The target is an HPr family phosphocarrier protein from Eubacteriales.

Target sequence: MIKVPVNFKRTEDAVEFVKIANEYPFQMDLASGSRIVDAKSLLGTIAISQAEGLSLRIYSNPSPSTEQLLNAMQNYL

Starting nanobody binder, numbered sequentially along the chain: QLQLVESGGGLVQAGGSMRLSCAASRNLDLYIMGWHRQAPGKQRELVAKILLSVPIYADSVKGRFTISRDNTKNTVYLQMNSLKVEDTAVYYCAARDLDTEDEYWGQGTQVTVSS

In silico complex, binder last:
Amino acid sequence: MIKVPVNFKRTEDAVEFVKIANEYPFQMDLASGSRIVDAKSLLGTIAISQAEGLSLRIYSNPSPSTEQLLNAMQNYL
Amino acid sequence: QLQLVESGGGLVQAGGSMRLSCAASRNLDLYIMGWHRQAPGKQRELVAKILLSVPIYADSVKGRFTISRDNTKNTVYLQMNSLKVEDTAVYYCAARDLDTEDEYWGQGTQVTVSS
Repeated sequence: MIKVPVNFKRTEDAVEFVKIANEYPFQMDLASGSRIVDAKSLLGTIAISQAEGLSLRIYSNPSPSTEQLLNAMQNYL
Repeated sequence: QLQLVESGGGLVQAGGSMRLSCAASRNLDLYIMGWHRQAPGKQRELVAKILLSVPIYADSVKGRFTISRDNTKNTVYLQMNSLKVEDTAVYYCAARDLDTEDEYWGQGTQVTVSS
């Protein structure tokens, strides 16, 4: 599992983030403390987007595909 | 435990260049590596980080600074070009475990940019 910090400057950043997340086959969650939402859910991502200590959880080992995903999301990492 | 040791800091004139190095005590494949800086009276801020091979930069340093890693030497670099007085700070190497999210920090190296 890969866990990386996430920071949304604006709530509308969640729209592009979720679009990118849905382009990849990995199961992914956003977490802040005990709050966990599906990173592919727009409503869930908006709801958690401004939480403290936000982290993306990618349920995969590091691979070329996870690297492509992280590169695509770099504005929010 | 991962240990990090920074080197390469010092005094440089504005417009100049400097390269910082961060030597790690073990392999870096499963860590997010980064550089942070703290100027007097300011909060510590991210300068650059590298997620696997994906570099990410603060807006204030884009186009001037380059982060890189050499996994054969367990070393991360920060190449700093076109230095400005406002780049004066203590620079810290940091690592974050991709799985546990544990953070490890170096002792810091002073970078001073004179006008």

Every structure and outcome here is a computer prediction, and nothing has been measured in a lab.

## Aspartate in CDR3

Does the binder bind the target better with L98D?

Prediction: No, worse. In the starting design, the binder's L98 forms a backbone-to-backbone hydrogen bond with K3, on a strand of the target. With aspartate there, no reliable binding arrangement emerges. A negative charge may sit poorly near the target's hydrophobic I2 and V4. The starting design remains the template, the best version so far, on which each mutant is built.

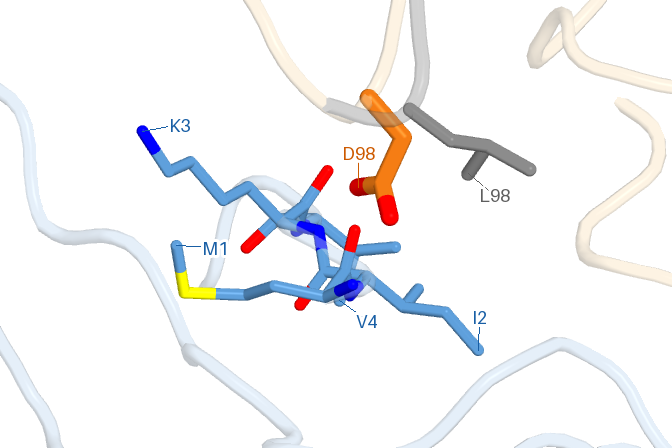
L98D laid onto the template's pose, with the old side chain in gray, the new one in orange and target residues M1, I2, K3 and V4 in blue. In every panel, a dashed line is a polar contact in that particular model; a bond that most other predictions lack is treated as absent in the text.

## Histidine and methionine

Assume S53H+L98M is introduced. Is binding predicted to drop?

Prediction: No, it rises sharply. The binder's H53 hydrogen-bonds to target E67, as serine does, and also rests against it, though a backbone bond is lost. M98 keeps the backbone link to target K3 and adds contact with I2. Both larger side chains plausibly cover more surface, but their contributions cannot be separated. This mutant becomes the template.

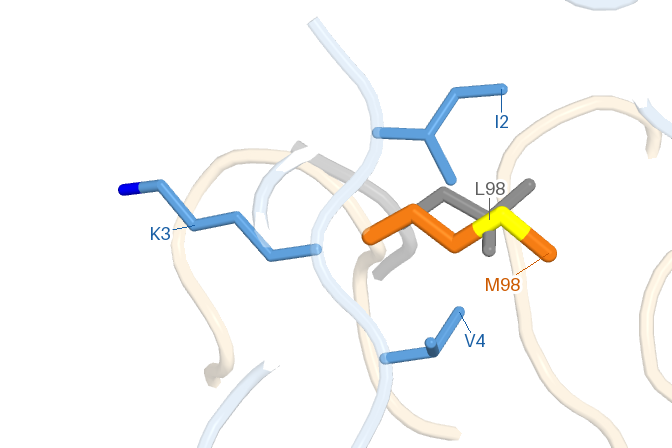
L98M beside target residues I2, K3 and V4.

## Two aromatic rings

Is L51F+L52F likely to harm binding?

Prediction: Yes, it is likely harmful. These CDR2 phenylalanines meet the same target residues as the leucines they replace: V4 and L77 for position 51, and P62, E67 and L70 for position 52. However, the binder's V54 loses touch with target L70, suggesting that the extra bulk displaces a neighbor.

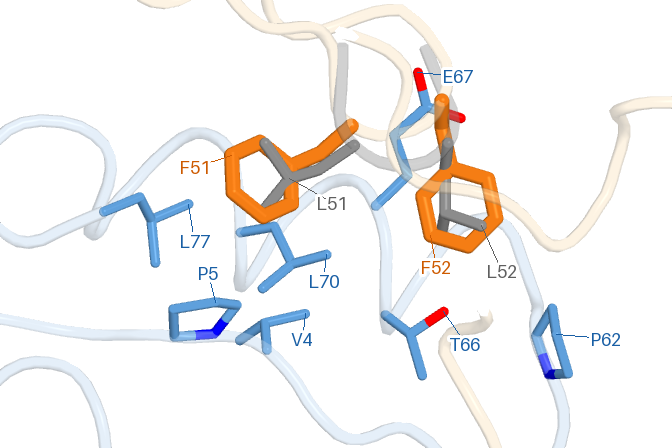
L51F+L52F among target residues including V4, P62, E67, L70 and L77.

## Small polar residues in CDR2

Does H53N+I56T bring about stronger binding than the template's?

Prediction: No, binding weakens greatly. The binder's N53 preserves histidine's contacts with target E67, while T56 keeps isoleucine's contact with L77 but gives up Q74. Binder residues V54 and P55 pick up Q74 instead, and E101 loses its hydrogen bond to target S55. Threonine may offer too little hydrophobic surface, though either substitution could be responsible.

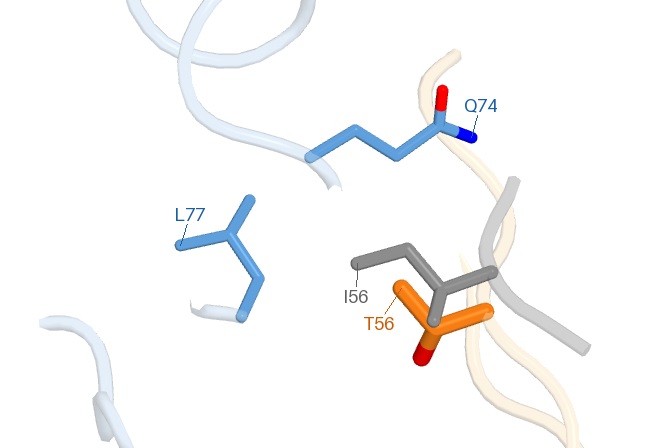
I56T next to target residues Q74 and L77.

## Valine at position 99

Does D99V leave the binder's affinity unchanged?

Prediction: No, affinity actually increases. Aspartate and valine at this CDR3 position both make a backbone hydrogen bond to target K3, so the contacts do not explain the gain. One possibility is that an uncharged side chain is easier to withdraw partly from water. D99V joins the template.

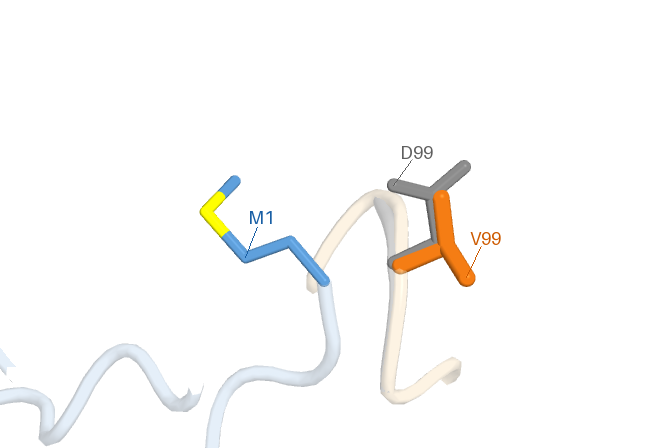
D99V near target residue M1.

## Swapping aliphatic side chains

Does the binder hold the target better with L28I+L51I+V54L?

Prediction: Yes, better. Binder position 28 has no lasting target contact before or after, and I51 touches V4 and L77 just as leucine does. L54 keeps valine's contacts with L70 and N71 on the target helix and extends to Q74, which the binder's I56 releases. H53 also gains a backbone hydrogen bond to target E67. Leucine's longer reach is a plausible cause, but it is not tested alone. All three substitutions enter the template.

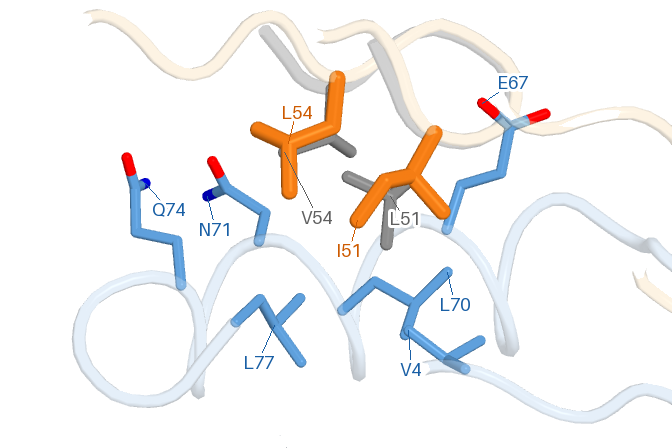
L51I+V54L with target residues V4, E67, L70, N71, Q74 and L77.

## Three substitutions in CDR3

Suppose R96H+M98A+V99D is introduced. Is binding expected to fall?

Prediction: Yes, steeply. In the template, R96 lies against target P5, M98 touches I2, and both M98 and V99 bond to K3 through the backbone. The mutant cannot be placed on the target with confidence, so its contacts are unknown. Alanine removes most of a hydrophobic side chain and aspartate reverses an earlier gain, which together may loosen the loop.

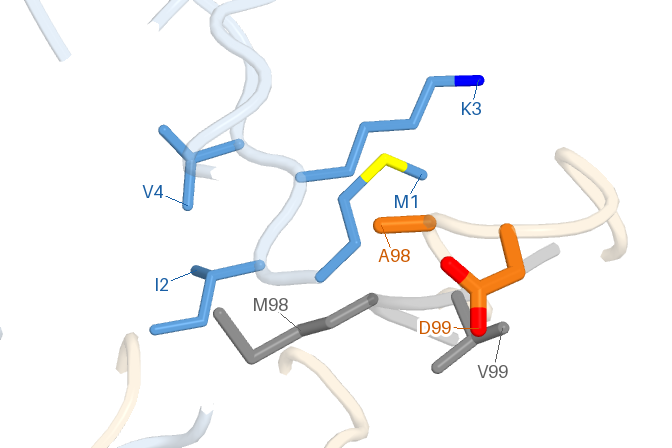
M98A+V99D alongside target residues M1, I2, K3 and V4.

## Glutamine at position 99

Is V99Q likely to be harmful to binding?

Prediction: No, it is likely neutral. The binder's backbone hydrogen bond to target K3 persists. Since polar glutamine does about as well as valine, the earlier gain here probably owes more to removing aspartate than to adding hydrophobic surface. The template keeps V99.

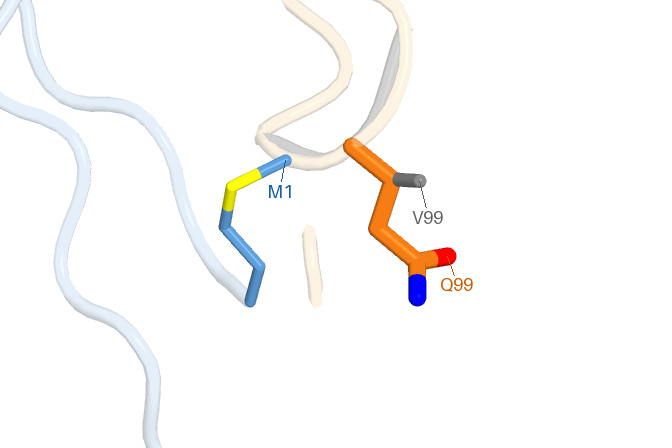
V99Q near target residue M1.

## Lysine at position 52

Does L52K produce stronger binding than the template's?

Prediction: No, binding becomes much weaker. The binder's L52 nestles among target P62, E67 and L70, whereas lysine touches only E67. Its neighbors suffer too: I51 loses target V4, and H53 loses its packing and backbone bond with E67. Despite the nearby glutamate, this spot appears to need a hydrophobic side chain.

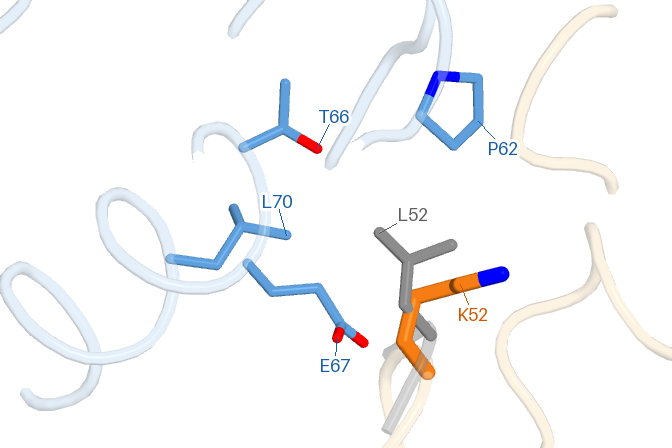
L52K among target residues P62, T66, E67 and L70.

## Changes across CDR2 and CDR3

Does H53R+R96I+M98L leave affinity intact?

Prediction: No, affinity drops a long way. The binder's R53 trades histidine's hydrogen bonds and packing for a salt bridge with target E67. I96 only grazes P5, which arginine rests on, while L98 retains methionine's contacts with target I2 and K3. An exposed salt bridge may be a poor replacement for a close fit, but the three effects are entangled.

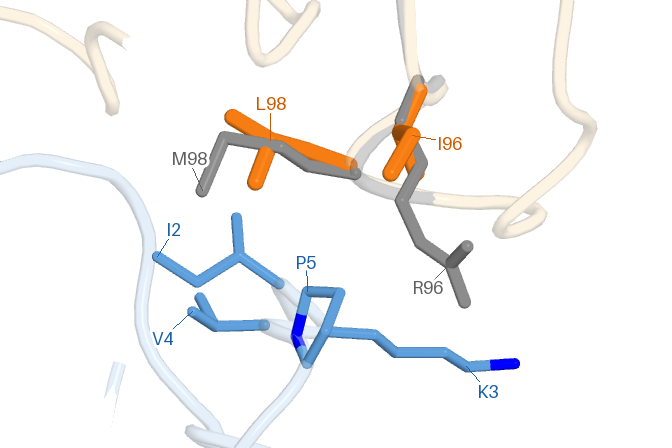
R96I+M98L beside target residues I2, K3, V4 and P5.

## Glutamate at position 98

Does the binder bind better with M98E?

Prediction: No, far worse. The template's M98 lies against target I2 and pairs with the backbone of K3, but the mutant has no dependable pose. Both acidic residues tried here fare badly, which suggests that this stretch of strand favors a nonpolar partner despite the positive charge on K3.

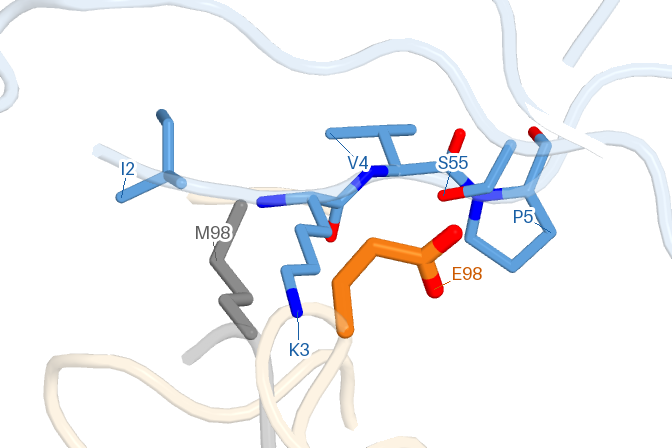
M98E laid onto the template's pose, with target residues I2, K3, V4, P5 and S55.

## Glycine at position 101

Assume E101G is made. Is binding predicted to drop?

Prediction: Yes, by a large margin. The binder's E101 leans on target K3 and hydrogen-bonds to S55, while glycine makes no stable contact. Backbone bonds from V99 to target K3 and from H53 to target E67 also vanish. Losing the side chain probably removes an anchor, and glycine's flexibility may add to the cost.

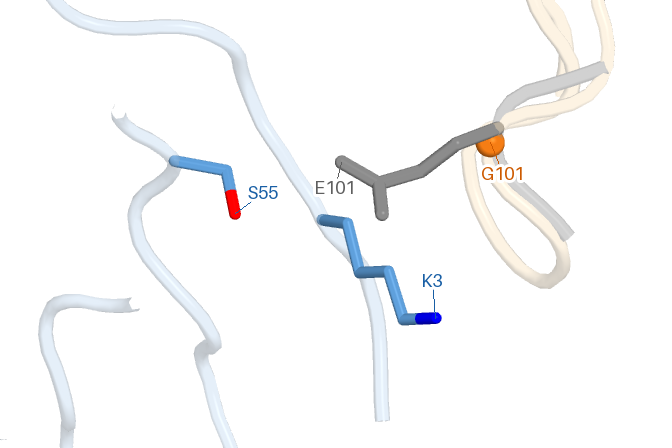
E101G opposite target residues K3 and S55.

## Serine at position 96

Is R96S likely to hurt binding?

Prediction: No, it probably makes little difference. The binder's arginine touches target P5, and the much shorter serine has no consistent contact. That interaction therefore seems dispensable: a residue can sit at an interface and contribute little. The template keeps R96.

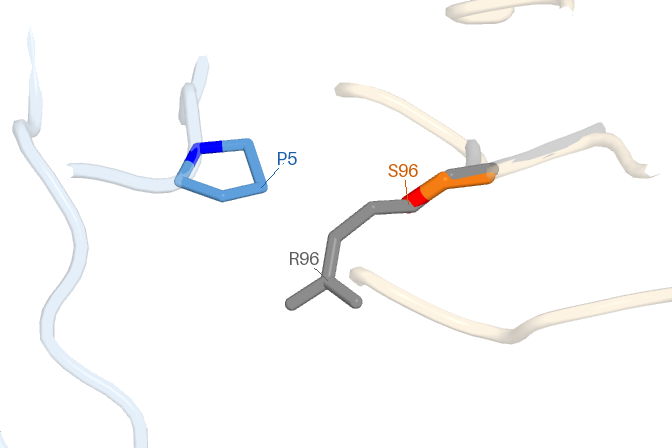
R96S beside target residue P5.

## Asparagine at position 101

Does E101N give stronger binding than the template's?

Prediction: No, binding weakens markedly. The binder's N101 only brushes target K3 and lacks glutamate's bond to S55, while H53 again loses its backbone bond to target E67. Polarity alone appears insufficient. Glutamate's length, and perhaps its negative charge near the lysine, would explain why both asparagine and glycine fall short.

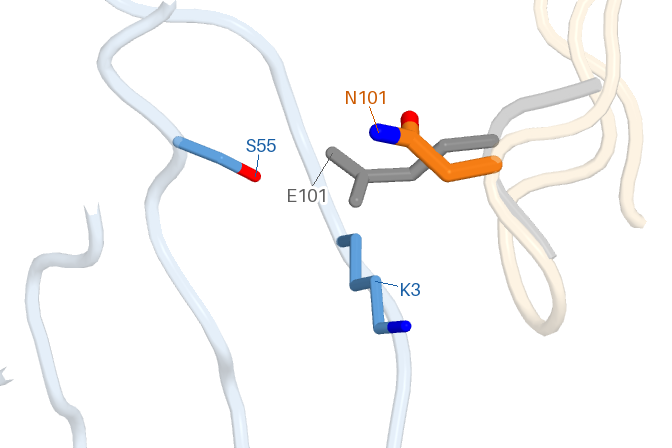
E101N opposite target residues K3 and S55.

## Valine and lysine in CDR2

Does L52V+I56K preserve the binder's affinity?

Prediction: No, affinity falls sharply. The shorter V52 still reaches target E67 but loses P62 and L70. K56 exchanges isoleucine's contact with target L77 for a hydrogen bond to the backbone of Q74. The binder also loses L54's contact with N71 and H53's backbone bond to E67. One new polar bond apparently cannot repay the lost packing, although neither substitution is isolated.

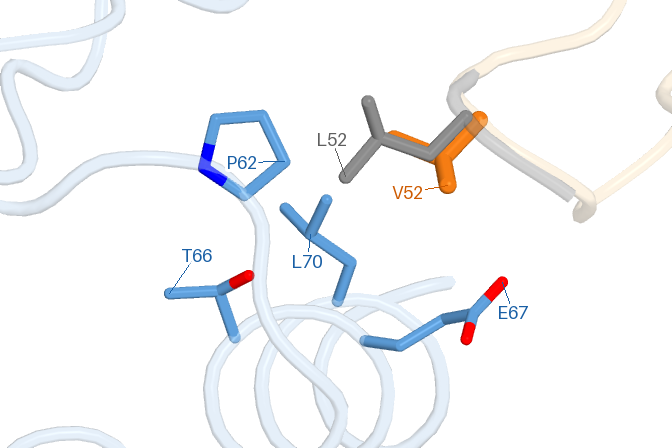
L52V among target residues P62, T66, E67 and L70.

## Isoleucine and tyrosine

Does K49I+H53Y help the binder bind its target?

Prediction: No, it binds worse. The binder's K49 only skims target L77, and I49 makes no regular contact. The bigger structural change is at position 53, where tyrosine hardly meets target E67 and histidine's hydrogen bonds are gone. The larger ring may misplace its hydrogen-bonding group, though K49I could also contribute.

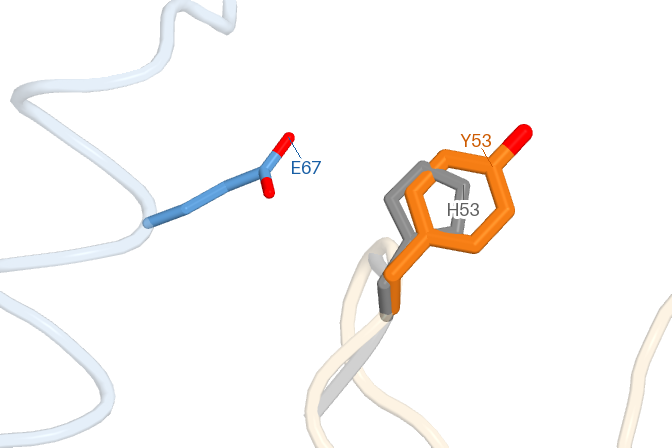
H53Y next to target residue E67.

## Tryptophan at position 96

Suppose R96W is introduced. Is binding expected to decline?

Prediction: No, it stays about level. Tryptophan spreads across target K3, V4 and P5, where arginine touches only P5, but the binder's E101 loses its hydrogen bond to target S55. These changes may cancel, or neither may matter much. The template again keeps R96.

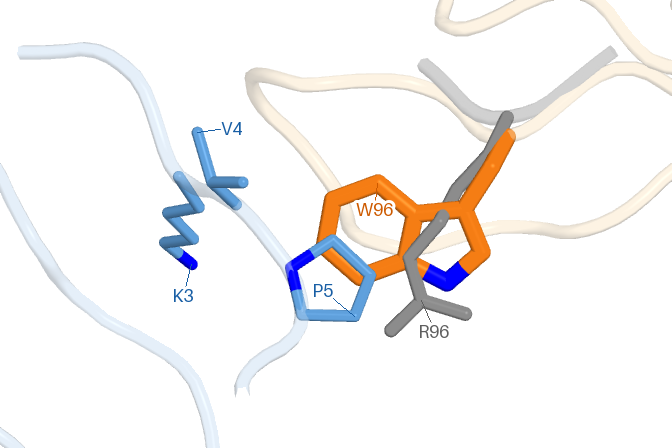
R96W beside target residues K3, V4 and P5.

## Changes across CDR1 and CDR2

Is I32S+K49R+H53K likely to damage binding?

Prediction: Yes, it is likely harmful. The binder's S32 gives up isoleucine's contacts with target V4 and P5, and R49, like lysine, scarcely reaches L77. K53 lies against target E67 without histidine's hydrogen bonds, and L52 loses touch with E67. Lost packing, lost hydrogen bonds or both could explain the decline.

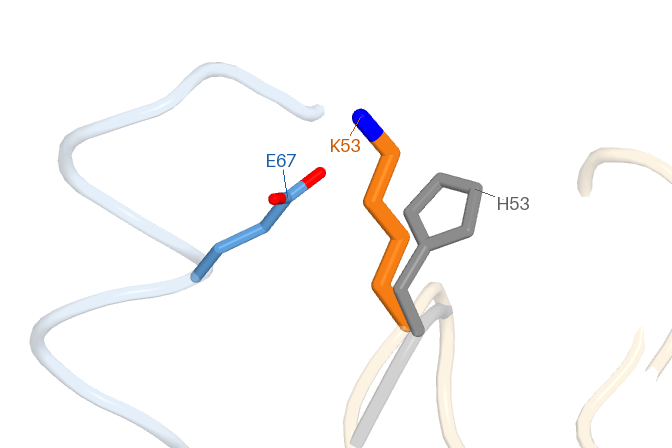
H53K next to target residue E67.

## What this target wants

The best design is the template carrying L28I+L51I+S53H+V54L+L98M+D99V. It has a confidently modelled interface and is predicted to bind far better than the start.

Final sequence: QLQLVESGGGLVQAGGSMRLSCAASRNIDLYIMGWHRQAPGKQRELVAKIILHLPIYADSVKGRFTISRDNTKNTVYLQMNSLKVEDTAVYYCAARDMVTEDEYWGQGTQVTVSS

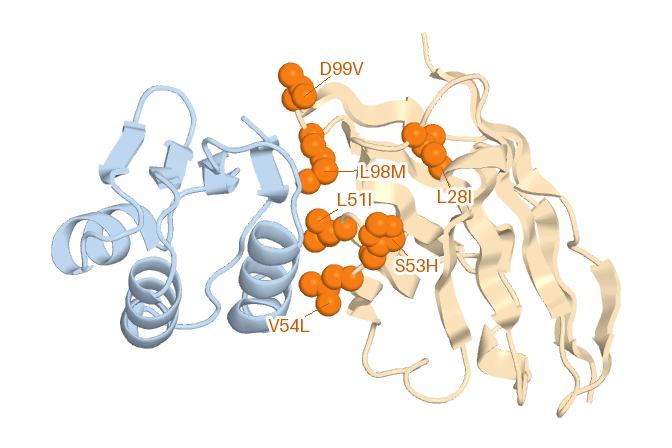
The whole final complex, with the target in pale blue, the binder in pale orange and the side chains that differ from the start as orange spheres.

The predictions favor a binder that grips two neighboring surfaces. On one, CDR2 lays medium-sized aliphatic side chains (I51, L52, L54 and I56) over the target helix around L70 and the nearby V4, P62 and L77. Leucine looks especially well suited to position 52, and histidine at 53 combines packing with hydrogen bonds to target E67. From CDR1, L30 adds contact with target P62, and I32 with V4 and P5.

On the other surface, CDR3 pairs with the target strand at K3. Here the predictions favor a sizeable nonpolar residue such as methionine at binder position 98, an uncharged one such as valine or glutamine at 99, and glutamate at 101. Position 96 tolerates both serine and tryptophan.

They disfavor acidic residues at binder position 98, aspartate at 99, lysine at 52, and glycine or asparagine at 101. With less certainty, because the substitutions come in combination, they also argue against paired aromatic rings at 51 and 52, valine at 52, polar residues at 32 or 56, and replacing H53.